The target is an Spx/MgsR family RNA polymerase-binding regulatory protein from Aliikangiella.

Target sequence: MSNALQVYGIRNCDTVKKALKWLNENQLDTEFHDFKKESLPEAVVAEWFSQIDQKKLINRRGLTWRKLDDSQKALTEPSDLIPLIIENPTLVKRPVVFHQGVWSVGYDESDWQSRFL

Starting nanobody, numbered sequentially along the chain: QVQLQESGGGLVQAGGSLRLSCAASEHTSSIQLMGWFRQAPGKEREFVAAISKFGAITYYADSVKGRFTISRDNAKRTQYLQMSSLKPEDTAVYYCAAAESLKGPKSPEGYQYWGQGTQVTVSS

The two are predicted to dock like this:
Amino acid sequence: MSNALQVYGIRNCDTVKKALKWLNENQLDTEFHDFKKESLPEAVVAEWFSQIDQKKLINRRGLTWRKLDDSQKALTEPSDLIPLIIENPTLVKRPVVFHQGVWSVGYDESDWQSRFL
Amino acid sequence: QVQLQESGGGLVQAGGSLRLSCAASEHTSSIQLMGWFRQAPGKEREFVAAISKFGAITYYADSVKGRFTISRDNAKRTQYLQMSSLKPEDTAVYYCAAAESLKGPKSPEGYQYWGQGTQVTVSS
């Protein structure tokens, strides 16, 4: 219970597997949220946009983005992008991690050593 | 059903500080926003502050900005309202509330769960 690192991602993703392995090997208590199994809450995604640059958060080079129609690809405001992400959660780069008030995206071993160890 | 329990109210001199706590009976994934409202005798319930599930988004009434800070501890399922530089005008019953969305964060109608309230009295 509690002060665990919050990790959002998809368990079968290679980057997420590496991240979870690193957290476990460093004995860091984590709570994993698989957003293929449970929908992302609107408020959680809103928190991401409040702290993370959308260019870092959204994968605009992947298959999920490329399948969007032109009107969806034209959206730029967080209020429009949040429902798009909830309907298409694989648009989000992963993992997205919360620790001690700070959201970040991606597995970055040097950053994680300085922040979590 | 989520039950909310306030604590930390009391009597304090003007200029003083108090910390209100609100504990939730259970952790529920549906709650996205926690807030504080207050009601003085003869007045309508007014918004004080609110905080999103993980704390990255906060809202404050203009009358409390710079004096009150809302925070939360998810491990304890508890939110806090740190009140500083208290004024007699802050005297009210303070209510903890919880909402299932971020819509209308300053409106009581946006909140589905309410505590019983805790009295804060600020003497001059």

All structures and effects on binding described here are computed, and none is measured.

The first variant has serine in place of Gly55, a CDR2 residue that only grazes target Glu47. It is a poorer predicted binder than its parent, the starting nanobody. No reliable binding pose emerges, perhaps because the loop needs a backbone shape that glycine adopts most easily.

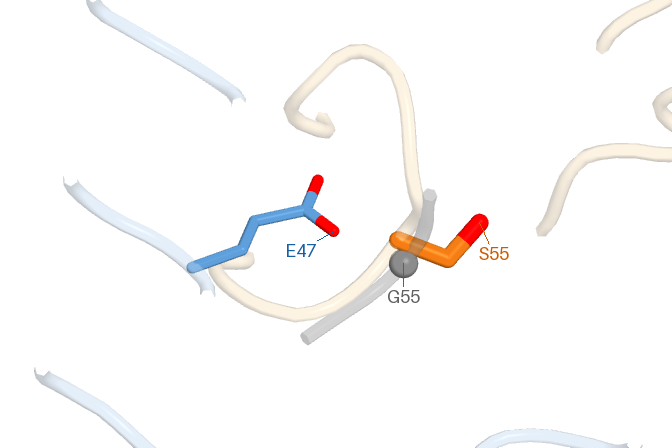
Serine in place of Gly55 beside target Glu47, with the old side chain gray, the new one orange and target residues blue, as in all close-ups. Each close-up shows one of several predicted models, with close polar atoms joined by dashes; the text counts only contacts that most of the models share.

Asparagine in place of Ser52 alters a CDR2 residue that lies against target Glu47 and hydrogen-bonds to it. The result is a predicted loss, and the model cannot place the nanobody with confidence. The larger amide may not fit where the small hydroxyl meets the glutamate.

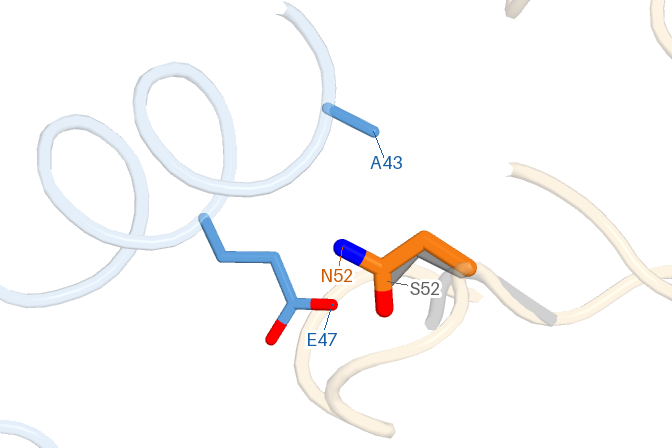
Asparagine in place of Ser52, laid onto the parent's pose, with target Ala43 and Glu47.

Ile57, also in CDR2, rests on target Ala46 and Glu47. With glutamine in its place, the variant is inferior by the score. Its pose is uncertain, but a flexible polar side chain plausibly covers this helix surface less well than a branched hydrocarbon.

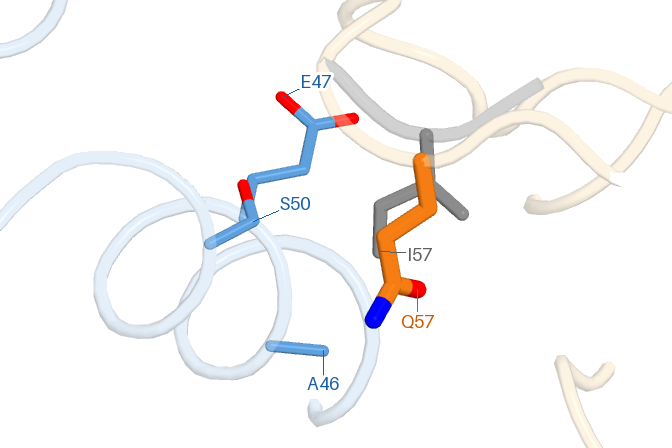
Glutamine in place of Ile57, with target Ala46, Glu47 and Ser50.

Glutamine in place of Lys53 removes a positive charge from CDR2, at a residue that hydrogen-bonds to target Glu47 through its backbone. This substitution is expected to enhance affinity, and the variant becomes the parent. The backbone bond persists, while Gln32 in CDR1 gains a hydrogen bond to the backbone of target Ala43. The benefit may therefore be indirect, arising from how the neighboring loops settle.

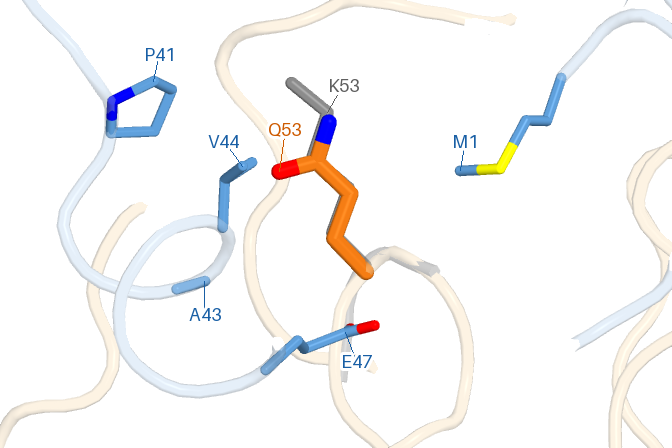
Glutamine in place of Lys53, with target Met1, Pro41, Ala43, Val44 and Glu47.

Alanine in place of Ser52 deletes the hydroxyl that bonds to target Glu47. Predicted affinity falls. Alanine still touches the glutamate but cannot form the hydrogen bond. Together with the asparagine result, this suggests that the position needs a donor that is also small.

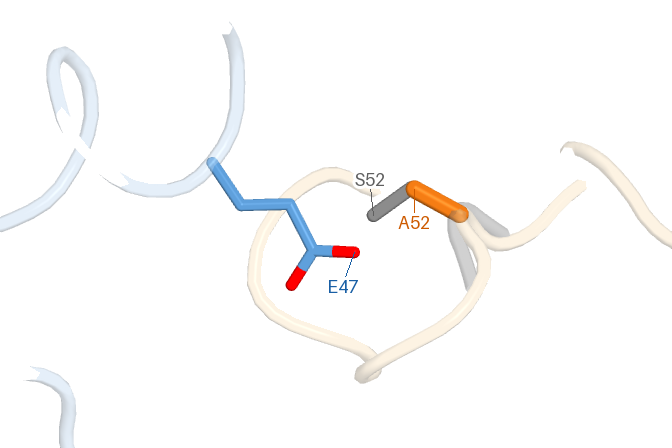
Alanine in place of Ser52, with target Glu47.

Phe54 of CDR2 sits among target Met1, Gln6, Val44, Phe98 and Trp103, and its backbone hydrogen-bonds to target Glu47. Tyrosine in its place brings a large predicted loss, leaving no dependable pose. This mostly nonpolar pocket probably offers the added hydroxyl too little room or no partner to repay its burial.

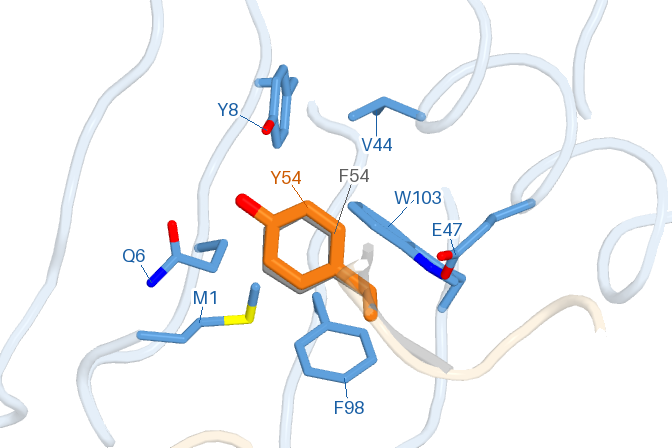
Tyrosine in place of Phe54, laid onto the parent's pose, with target Met1, Gln6, Tyr8, Val44, Glu47, Phe98 and Trp103.

Valine in place of Ala56 enlarges a CDR2 residue that contacts target Glu47 and Gln51 and makes a backbone hydrogen bond to the former. The variant is superior by the score and is carried forward. Valine keeps the same contacts, and the nanobody's Gln32 now also reaches target Pro41. Two extra methyl groups likely fill the space against the helix more snugly.

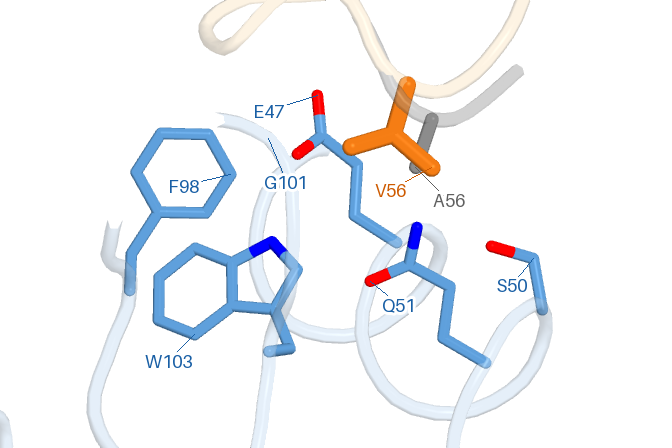
Valine in place of Ala56, with target Glu47, Ser50, Gln51, Phe98, Gly101 and Trp103.

In CDR3, Leu102 touches target Ala43. Phenylalanine in its place yields a predicted gain, making this variant the new parent. The ring spreads across target Glu42, Ala43 and Ala46, where the small alanines leave room for a flat side chain. That broader contact apparently outweighs the loss of the backbone hydrogen bond from the nanobody's Val56 to target Glu47.

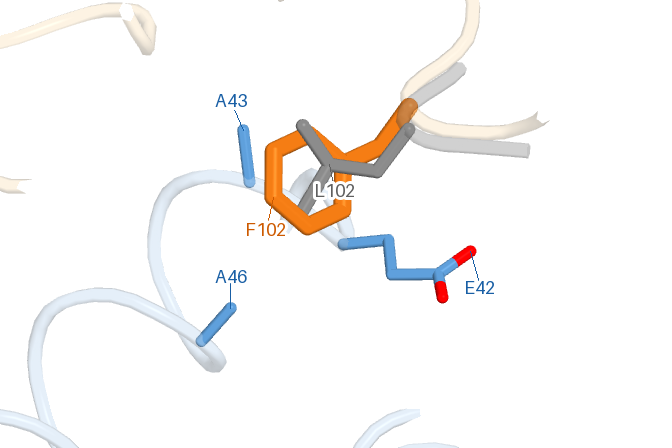
Phenylalanine in place of Leu102, with target Glu42, Ala43 and Ala46.

Gln32 of CDR1 now lies against target Pro41 and Ala43 and hydrogen-bonds to the backbone of target Glu42 and Ala43. Glycine in its place is expected to reduce affinity sharply. The position loses all stable contact with the target and the nanobody shifts, suggesting that the glutamine anchors it at the start of this helix.

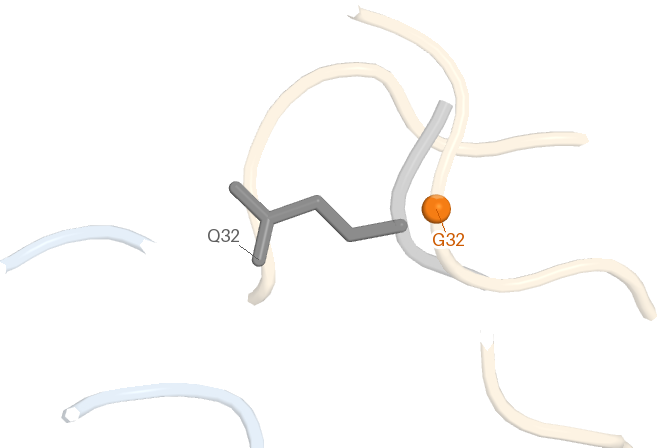
Glycine in place of Gln32, with the parent laid onto the variant's pose and no target residues drawn.

Leucine in place of Thr28 changes a CDR1 residue that just brushes target Met1. This variant is a much poorer predicted binder, with no trustworthy pose. So slight an original contact does not explain the effect, which might instead reflect a change in the loop's shape.

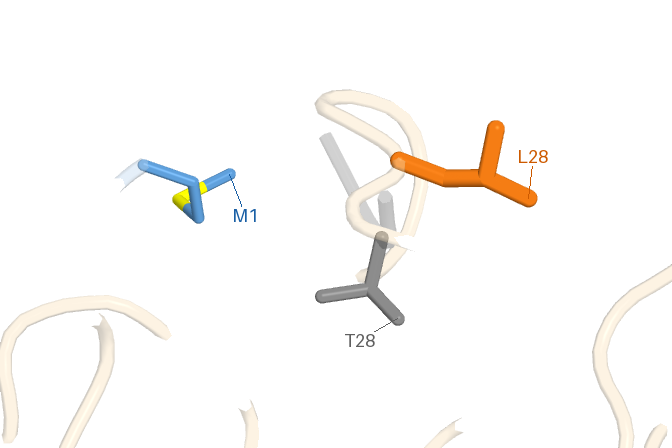
Leucine in place of Thr28, laid onto the parent's pose, with target Met1.

The adjacent His27 has no persistent contact with the target. Tryptophan in its place leaves the variant about level by the score, and the parent is retained. The indole does reach target Met1, but contact with a presumably mobile chain end seems to be worth little.

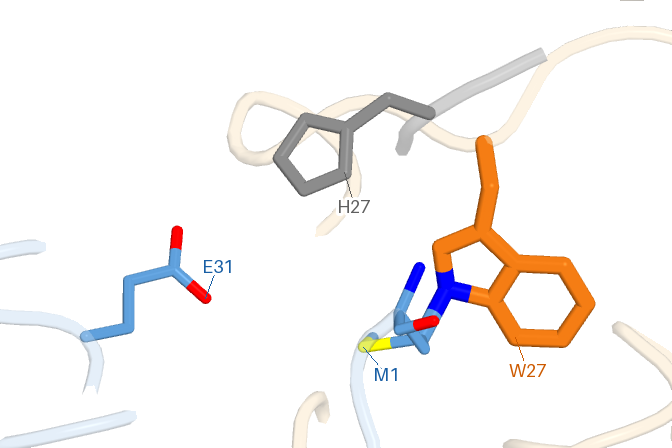
Tryptophan in place of His27, with target Met1 and Glu31.

Aspartate in place of Gln32 puts a shorter, charged side chain at the site that engages target Pro41, Glu42 and Ala43. A large predicted loss follows. Aspartate touches only Ala43 and makes neither hydrogen bond to the target backbone, although the nanobody's Val56 recovers its bond to target Glu47. Insufficient reach is a likely cause, possibly compounded by repulsion from target Glu42.

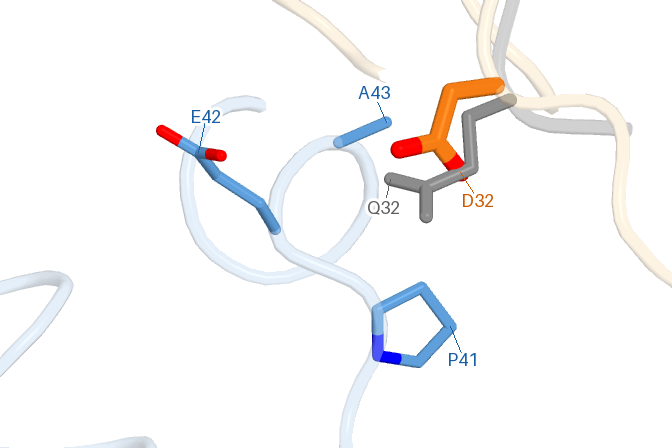
Aspartate in place of Gln32, with target Pro41, Glu42 and Ala43.

Tryptophan in place of Phe102 enlarges the CDR3 ring that covers target Glu42, Ala43 and Ala46. The variant is far inferior by the score. It contacts the same three residues, so the contacts offer no explanation, though the bulkier indole may sit less comfortably on this patch.

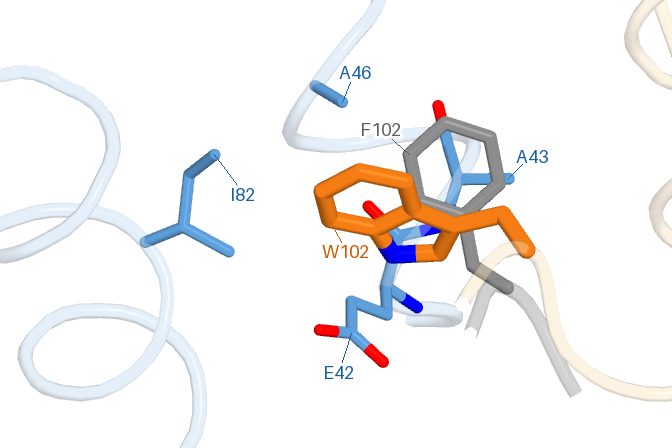
Tryptophan in place of Phe102, with target Glu42, Ala43, Ala46 and Ile82.

Val56 lies against target Glu47 and Gln51. With tyrosine in its place, predicted affinity drops steeply and the model finds no convincing pose. A site that favors valine over alanine probably still lacks room for an aromatic ring.

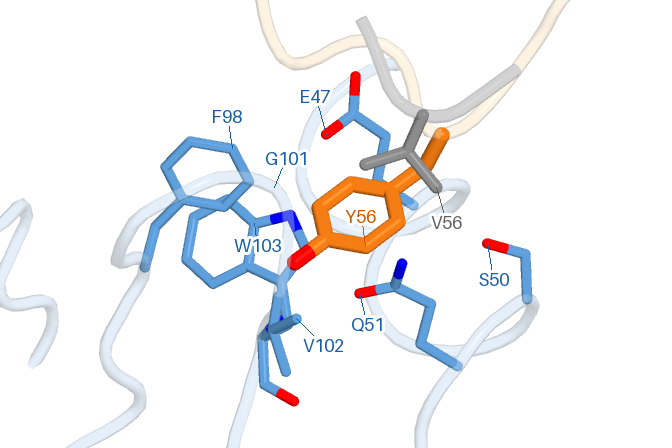
Tyrosine in place of Val56, laid onto the parent's pose, with target Glu47, Ser50, Gln51, Phe98, Gly101, Val102 and Trp103.

Asparagine in place of Gln32 keeps the amide but shortens by one carbon the side chain that meets target Pro41, Glu42 and Ala43. It is expected to reduce affinity greatly. Both hydrogen bonds to the target backbone and the Ala43 contact survive, but the Pro41 contact does not. Elsewhere, the backbone bond to target Glu47 passes from the nanobody's Gln53 to its Val56, while Gln53 and framework Ala75 meet target Met1. The shorter amide may hold its bonds only by pulling the rest of the interface out of its preferred fit.

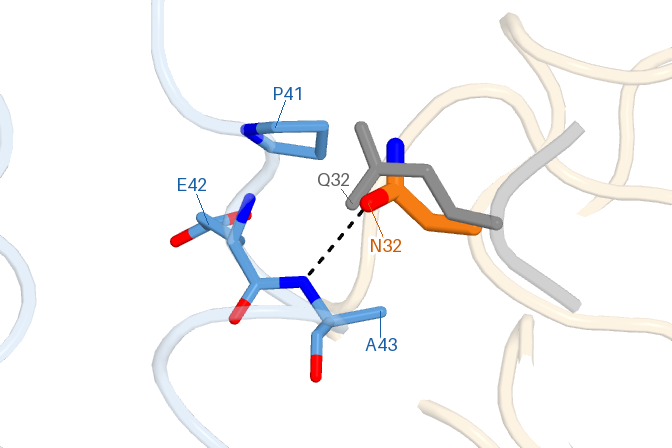
Asparagine in place of Gln32, with target Pro41, Glu42 and Ala43.

The best design overall has glutamine in place of Lys53, valine in place of Ala56 and phenylalanine in place of Leu102. It is a far better predicted binder than the starting nanobody, and its interface is modelled with confidence.

Final sequence: QVQLQESGGGLVQAGGSLRLSCAASEHTSSIQLMGWFRQAPGKEREFVAAISQFGVITYYADSVKGRFTISRDNAKRTQYLQMSSLKPEDTAVYYCAAAESFKGPKSPEGYQYWGQGTQVTVSS

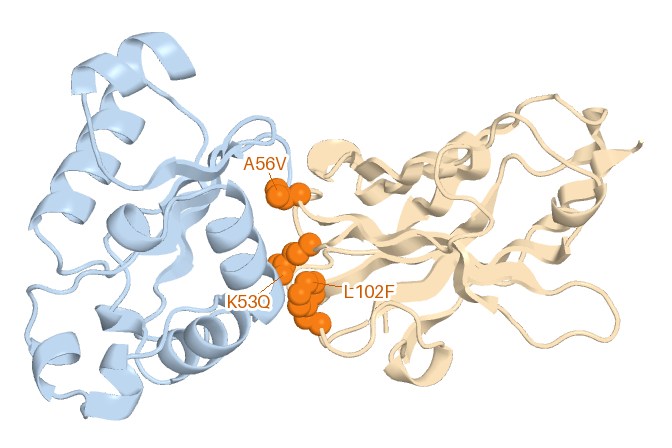
The final complex, with the target pale blue, the nanobody pale orange and the side chains that differ from the start as orange spheres.

The predictions favor a binder that grips the target helix running from Glu42 to Gln51. CDR2 surrounds target Glu47 with a small hydroxyl at position 52 and backbone hydrogen bonds from positions 53 to 55, preferring glutamine to lysine at 53 and glycine to serine at 55. Phenylalanine at 54 suits the pocket formed by target Gln6, Val44, Phe98 and Trp103, and branched aliphatic residues at 56 and 57 suit the helix surface. At the start of the helix, the favored partners are a full-length glutamine at 32 and phenylalanine at 102, beside which the nanobody's Lys103 forms a salt bridge with target Glu42.

The substitutions to avoid, on these predictions, are shorter side chains at 32, tyrosine at 54 or 56, glutamine at 57, tryptophan at 102 and leucine at 28, as well as enlarging Ser52 or removing its hydroxyl. Added contact with target Met1 offers no evident predicted benefit.